Mutating an antibody Fv against a bacterial cupin type-2 domain-containing protein

The target is a bacterial cupin type-2 domain-containing protein: MRGDREEAQAFEWGGIKWLMGKALDGGAAQTFGVVFIATGCKNPRHYHPNCEELLYVLSGTCEHSLGEETFQLGPGDLIRVPQGALHNAVNTGWEPLRAVISFSSGDRQTVFVE

The starting Fv, with each chain numbered sequentially, is: VH: QVQLQESGPGLVKPSETLSLTCTVSGFSINSGWWHWVRQAPGKGLEWLGVIYSDGSTNYNTPFTSRLTISVDTSKNQFSLKLSSVTAADTAVYYCAREDYEEGSHWGQGTLVTVSS VL: EIVLTQSPDFQSVTPKEKVTITCRASQSVDVLLHWYQQKPDQSPKLLIKHAKKLVSGIPSRFSGSGSGTDFTLTINSLEAEDAATYYCQQNYRGRYTFGQGTKLEIK

Predicted structure:
Amino acid sequence: MRGDREEAQAFEWGGIKWLMGKALDGGAAQTFGVVFIATGCKNPRHYHPNCEELLYVLSGTCEHSLGEETFQLGPGDLIRVPQGALHNAVNTGWEPLRAVISFSSGDRQTVFVE
Amino acid sequence: QVQLQESGPGLVKPSETLSLTCTVSGFSINSGWWHWVRQAPGKGLEWLGVIYSDGSTNYNTPFTSRLTISVDTSKNQFSLKLSSVTAADTAVYYCAREDYEEGSHWGQGTLVTVSS
Amino acid sequence: EIVLTQSPDFQSVTPKEKVTITCRASQSVDVLLHWYQQKPDQSPKLLIKHAKKLVSGIPSRFSGSGSGTDFTLTINSLEAEDAATYYCQQNYRGRYTFGQGTKLEIK
């Protein structure tokens, strides 16, 4: 899959470029992409009822919530989000946050609480 | 509109397997999260388990060795099998769709009695 | 496992009065706490989602509050049709539990 030719899903806070998942390949057992969070932005709090997530920071920094806890993440850091855990990321840095995101299901489901 | 209907035997003998089917109409079973919940007479609600659109399941801990939830996509149905039943398994059994955006969708419930 | 304990178990109330029902979780469920109403011989009906969000079509006299371990359902001016059993329910980390229920009767 050539990432430079896939269109990103855009949001007011940034975007996600999906590189693998059932929407791209019906046989996929995993969902994989790159998330971008603009400076001064955050994504809404949410959870994934059917899968866990790994988030690996490529560049930038963030405060990543996991339930009521928060963690400071920078390049090379990884956080595991357990299935059903509420989370989001707040870009606390002066540059865009870019991170790899991986999900244990090709049919990633999402519930927003905000 | 989404509708759920439980079906199956109302009487099951001890030590046998309780088997129920939920027929879903107005919505594709491939896009939902499907639960079984029960309520013993005069008692509260007890969650049994859920099956997600990708076929994965989560079961309530006391039931993990006895419970199987499965989907039949060709019939737009999901099912419950609870093995080795006792009188303590006598309850009204509900199937439900998890949906926090439009409220919740529950079947009408079916009483299953475990008795000799 | 997360245990939800409701208080009170039973309450007899006068119409137009304010009713408060509490739900306490044995550990934090953040805002993943919901409230159901169940009338006799009926299926449960969702009233409040994610601690405080009123479900579409539910009367505005119902409200919810709280986060973490302590949650409250409030009926601001009780109607006769509100006689029912009320349950809190949580779904933190893919595990679902219900409180034991609170039965409201109208005098």

Nothing here comes from measurement; every structure and every effect on binding is predicted.

1. The first mutant is heavy D54→Y, in CDR-H2, where the aspartate hydrogen-bonds to target N50 and S105. The mutation is predicted to weaken binding greatly, so the starting design remains the current lead. The mutant cannot be placed on the target with confidence, which leaves no new contacts to read. One plausible explanation is that an aromatic ring is too bulky for this spot.

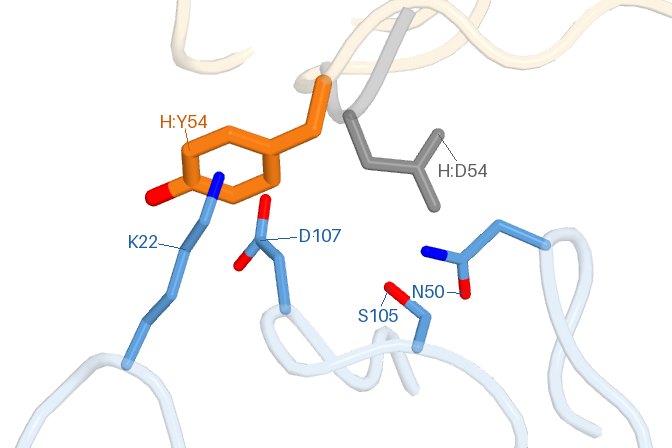
Heavy D54→Y, with the mutant laid onto the earlier design's pose, shows the old side chain in gray, the new one in orange, and target K22, N50, S105 and D107 in blue. The close-ups each come from a single predicted structure, whose polar contacts are dashed; the text counts only contacts that most of the models share.

2. Light R93→L changes a CDR-L3 arginine that rests against target A85 and makes a main-chain hydrogen bond with the backbone of target G84. With this mutation, affinity will probably increase, and the mutant becomes the current lead. Leucine keeps both interactions, while an unfavorable approach between light D30 and target E68 disappears. Relief of that repulsion may help, and a compact nonpolar side chain may suit the alanine better than a long, charged one.

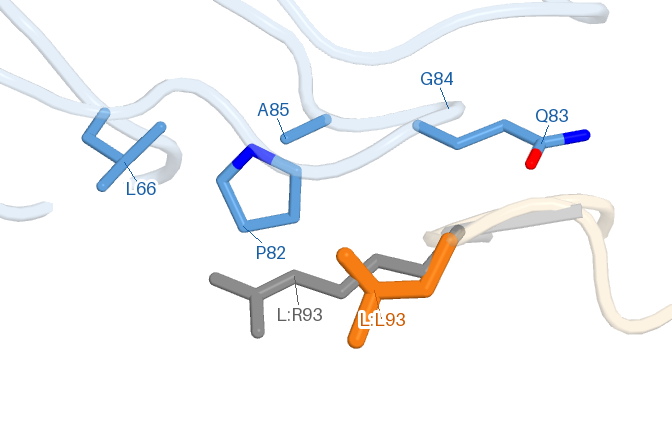
Light R93→L is shown with target L66, P82, Q83, G84 and A85.

3. Heavy G55→E puts an acid on a CDR-H2 glycine that has no consistent contact with the target. When binding is computed, the mutant holds the target about as strongly as the current lead, and glycine stays. The glutamate finds no lasting partner either, presumably because it lies outside the interface.

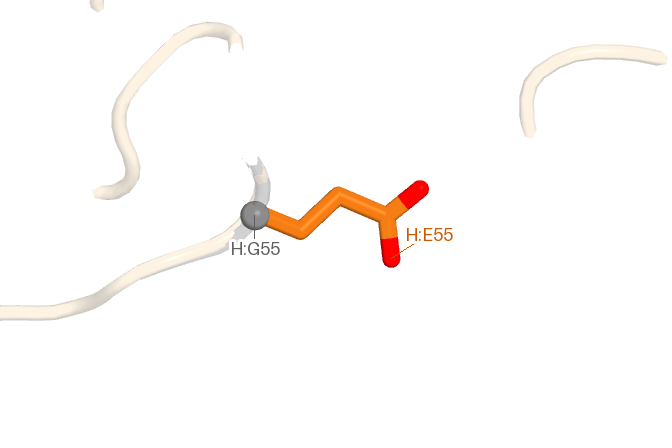
Heavy G55→E is shown, with no target residue near enough to draw.

4. Light D30→I replaces a CDR-L1 aspartate that forms a salt bridge with target R45 and leans on target L86. If tested, this mutant should come out roughly level with the current lead, so it is not kept. Isoleucine gives up the salt bridge and lies against target G67 and L86, while light V31 loses contact with target V113. The new packing seems to just repay what is lost.

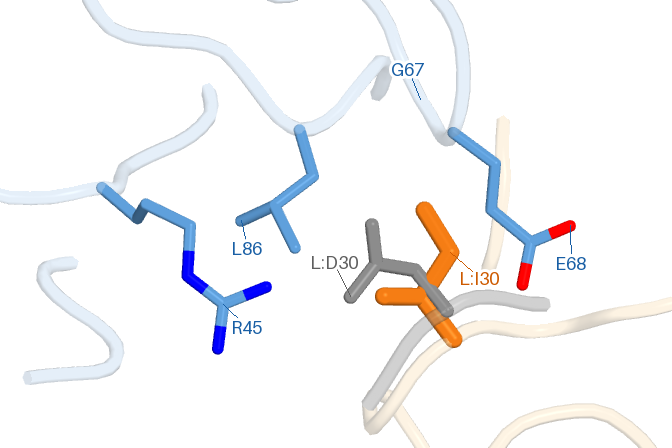
Light D30→I is shown with target R45, G67, E68 and L86.

5. Light D30→V replaces the same aspartate, the partner of target R45 and L86, with a smaller branched side chain. This mutation is predicted to strengthen binding, and it joins light L93 in the current lead. Valine nestles against target G67, E68 and L86, and light S28 now packs against E68 as well, although light V31 again leaves target V113. Isoleucine produces neither of these E68 contacts, which suggests that being one carbon shorter lets the loop settle more snugly.

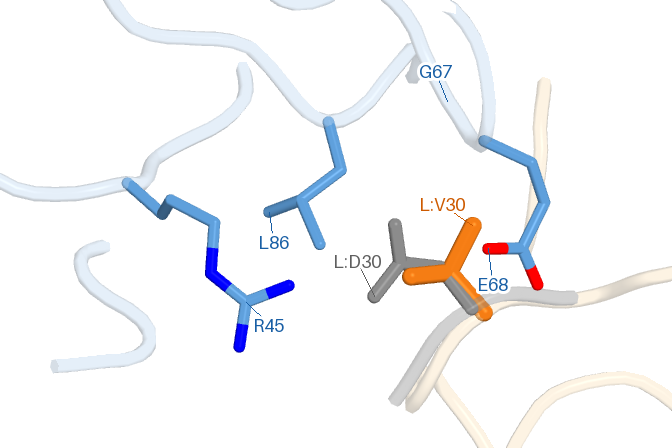
Light D30→V is shown among target R45, G67, E68 and L86.

6. Light S28→H alters the CDR-L1 serine that both hydrogen-bonds to target E68 and sits against it. With histidine here, affinity will probably decrease, so the serine stays. Histidine keeps both kinds of contact and light Y92 reaches target G67, but light V30 loses its hold on E68. The larger ring may disturb the close fit around the valine.

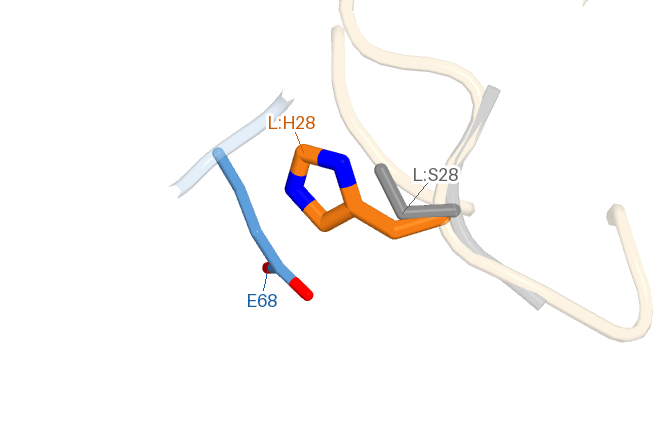
Light S28→H is shown beside target E68.

7. Heavy Y100→A removes a CDR-H3 ring that only grazes target Y47. In the modelled comparison, the mutant binds more strongly than the current lead and takes its place, carrying light V30 and L93 with it. The alanine merely brushes target T110 and V111, so direct contacts do not explain the gain. Perhaps a large side chain that contributes little gets in the way of how the Fv seats.

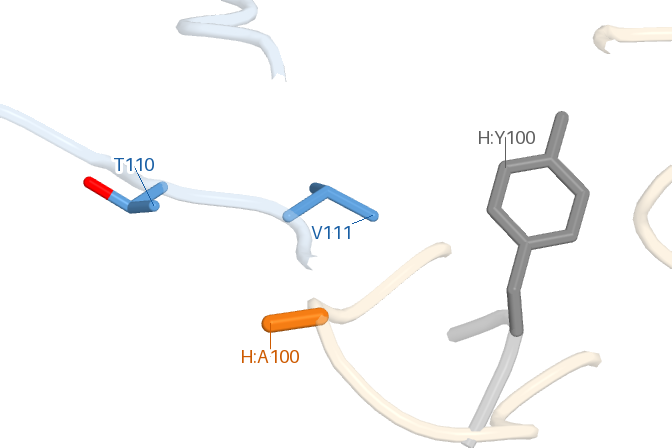
Heavy Y100→A is shown with target T110 and V111, with the old binder laid onto the new pose.

8. Light Y92→P changes a CDR-L3 tyrosine that, in the current lead, lies against target A85. Put to the test, the mutant should fall behind the current lead, so it is set aside. Proline loses A85 and only skims target G84, though heavy A100 gains packing with target V111 and light L32 with target L86. Proline restricts the backbone and lacks an amide hydrogen, either of which could distort this loop.

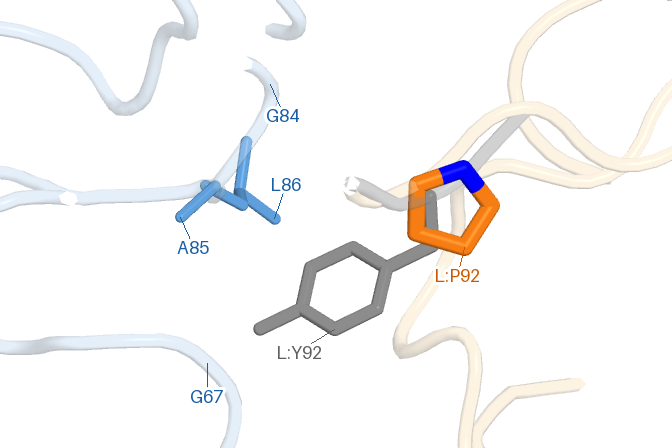
Light Y92→P is shown with target G67, G84, A85 and L86.

9. Heavy D54→A trims away the carboxylate that hydrogen-bonds to target N50 and S105. The mutation is predicted to leave binding essentially unchanged, and the aspartate is retained. Alanine makes neither bond and has only a glancing contact with target K22. Those hydrogen bonds apparently bring little net benefit, perhaps because the carboxylate must shed water to form them.

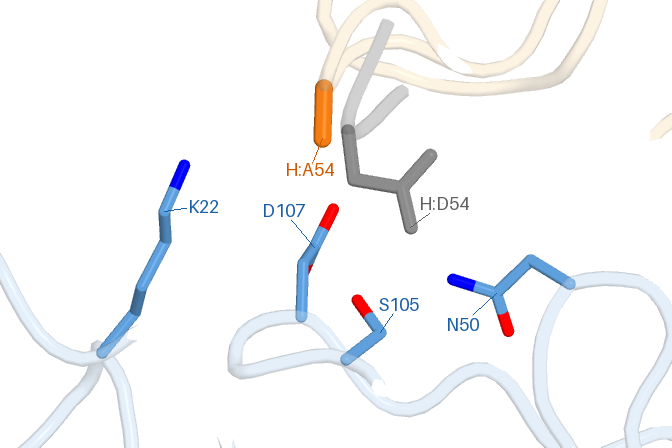
Heavy D54→A is shown with target K22, N50, S105 and D107.

10. Heavy D54→L swaps the same partner of target N50 and S105 for a larger hydrophobic residue. In this case, affinity will probably drop steeply, and the current lead stands. Leucine lies against target K22 and D107, and the backbones of heavy L54 and G55 hydrogen-bond to D107. Heavy W33 gains a hydrogen bond to target Q109, which heavy Y52 now also touches. However, the hydrogen bonds from heavy Y52 to the target P49 backbone and from heavy S53 to target D107 are gone, as is the packing of light S28 against target E68. Since alanine is tolerated and tyrosine is not, the likely trouble is bulk that shifts CDR-H2 out of position.

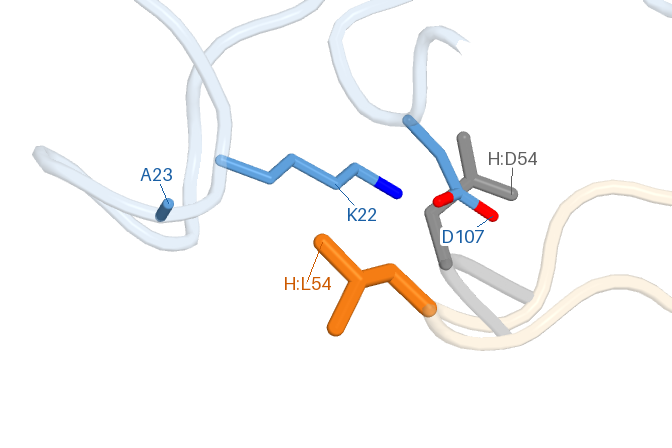
Heavy D54→L is shown with target K22, A23 and D107, with the old binder laid onto the new pose.

11. Light Y92→E puts an acid in place of the ring that rests on target A85. Assessed for binding, the mutant is predicted to match the current lead, and it is not carried forward. Glutamate just reaches target G84, and light L32 picks up target L86. The A85 contact therefore looks dispensable, which points to the backbone as the source of proline's cost.

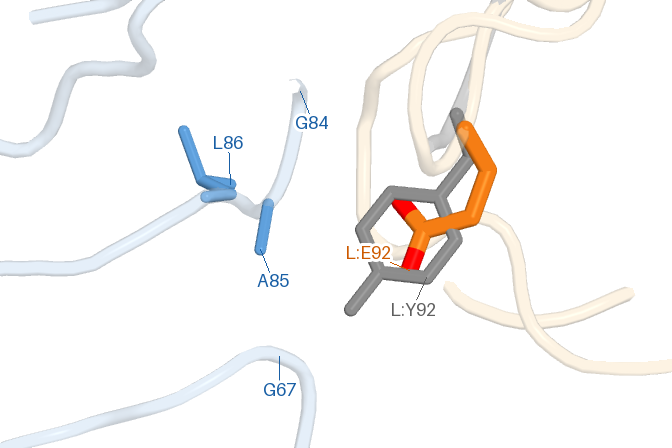
Light Y92→E is shown near target G67, G84, A85 and L86.

12. Light V30→D restores the original aspartate where valine contacts target G67, E68 and L86. If tested, this reversion should come out behind the current lead, so valine stays. The salt bridge to target R45 returns and the L86 contact persists, while light V31 regains target V113 and light L32 regains L86. Yet the packing against target G67 and E68 is lost, including that of light S28. A neutral fit beside the acidic E68 seems worth more than the salt bridge.

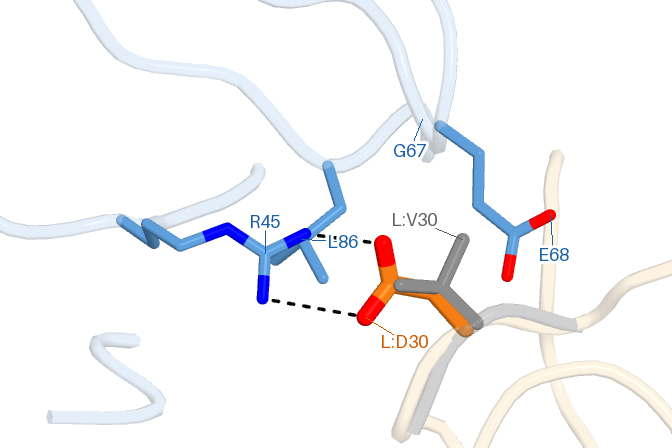
Light V30→D is shown with target R45, G67, E68 and L86.

13. Light G94→L adds a side chain to a CDR-L3 glycine that is only in faint contact with target Q83 and G84. The mutation is predicted to weaken binding severely and is dropped. Leucine presses against target P49, Q83 and G84, while light Y92 comes away from target A85. The added contact may really be crowding, or the loop may need a backbone conformation that only glycine adopts easily.

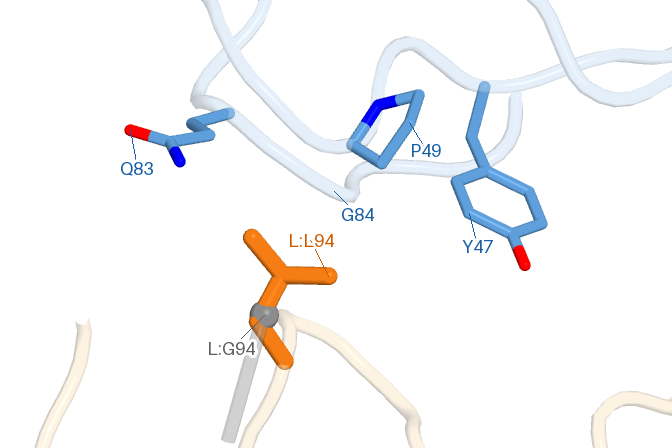
Light G94→L is shown with target Y47, P49, Q83 and G84.

14. Light Y92→H exchanges the tyrosine against target A85 for a smaller, more polar ring. With this mutation, affinity will probably stay put, and the current lead keeps its tyrosine. Like glutamate, histidine lets go of A85 and only grazes target G84. That two such different residues are tolerated suggests the side chain here matters little.

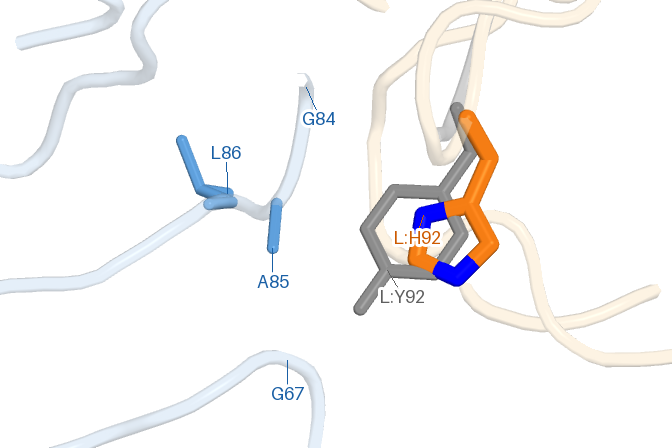
Light Y92→H is shown alongside target G67, G84, A85 and L86.

15. Light H50→Y enlarges the CDR-L2 ring that sits against target V113. When its binding is modelled, the mutant does about as well as the current lead, so histidine remains. Tyrosine makes the same contact and adds no other, so either ring appears sufficient to cover the valine.

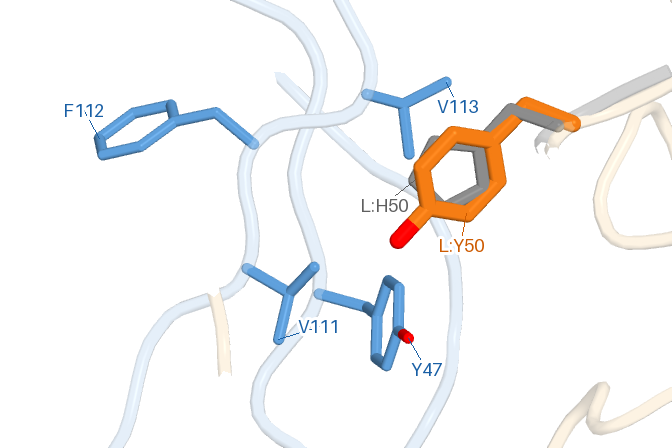
Light H50→Y is shown with target Y47, V111, F112 and V113.

16. Light L32→F places an aromatic ring where the CDR-L1 leucine meets target Y47. In a test, this mutant should finish far behind the current lead, and it is not adopted. Phenylalanine contacts target Y47 and L86, and heavy S53 gains a hydrogen bond to target Q109. Meanwhile, light S28, V30 and Y92 lose their packing against target E68, L86 and A85, respectively. The ring probably acts as a wedge, lifting its neighbors off the target.

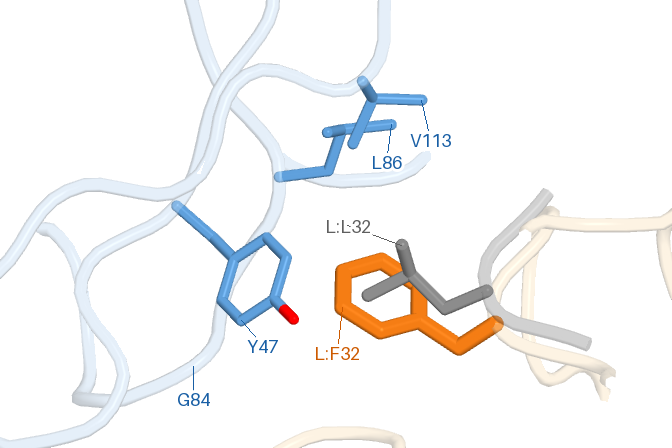
Light L32→F is shown with target Y47, G84, L86 and V113.

The best design overall carries light D30→V/R93→L and heavy Y100→A: VH: QVQLQESGPGLVKPSETLSLTCTVSGFSINSGWWHWVRQAPGKGLEWLGVIYSDGSTNYNTPFTSRLTISVDTSKNQFSLKLSSVTAADTAVYYCAREDAEEGSHWGQGTLVTVSS VL: EIVLTQSPDFQSVTPKEKVTITCRASQSVVVLLHWYQQKPDQSPKLLIKHAKKLVSGIPSRFSGSGSGTDFTLTINSLEAEDAATYYCQQNYLGRYTFGQGTKLEIK

It is predicted to bind far better than the starting Fv, and its interface is modelled with confidence.

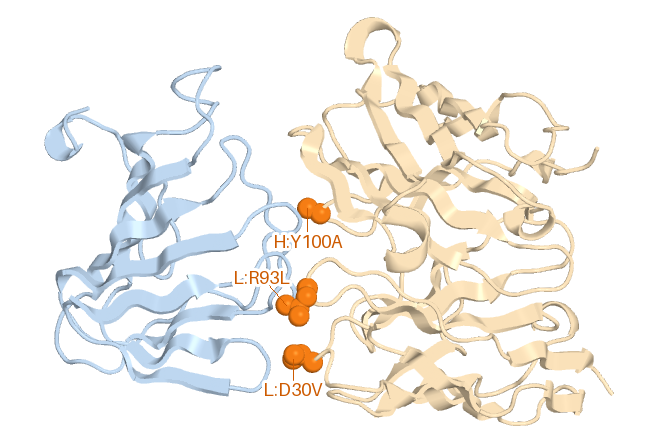
The whole final complex is shown with the target in pale blue, the binder in pale orange, and the side chains that differ from the start as orange spheres.

The predictions favor a binder that meets this target's loops with compact, closely fitting side chains. On the light chain, that means valine at 30 against target G67, E68 and L86, where it outdoes aspartate and isoleucine does not. Serine is preferred to histidine at light 28, beside target E68, and leucine to phenylalanine at light 32, against target Y47. In CDR-L3, they favor leucine at 93, lying on target A85 with its backbone bonded to target G84, followed by glycine at 94. Light 50 accepts histidine or tyrosine, and light 92 accepts tyrosine, glutamate or histidine.

On the heavy chain, they favor a small residue at 54, either aspartate or alanine, and alanine over tyrosine at 100. Heavy W33 covers target P49, Q109 and V111, while heavy Y52, heavy S53 and light N91 hydrogen-bond to the target's P49 backbone, D107 and Y47, respectively. These binder residues are never mutated, so their importance is inferred from contacts alone.

The changes to avoid are proline at light 92, histidine at light 28, a return to aspartate at light 30 and, above all, added bulk at heavy 54, light 32 or light 94, where predicted binding falls sharply even when the larger side chain makes new contacts.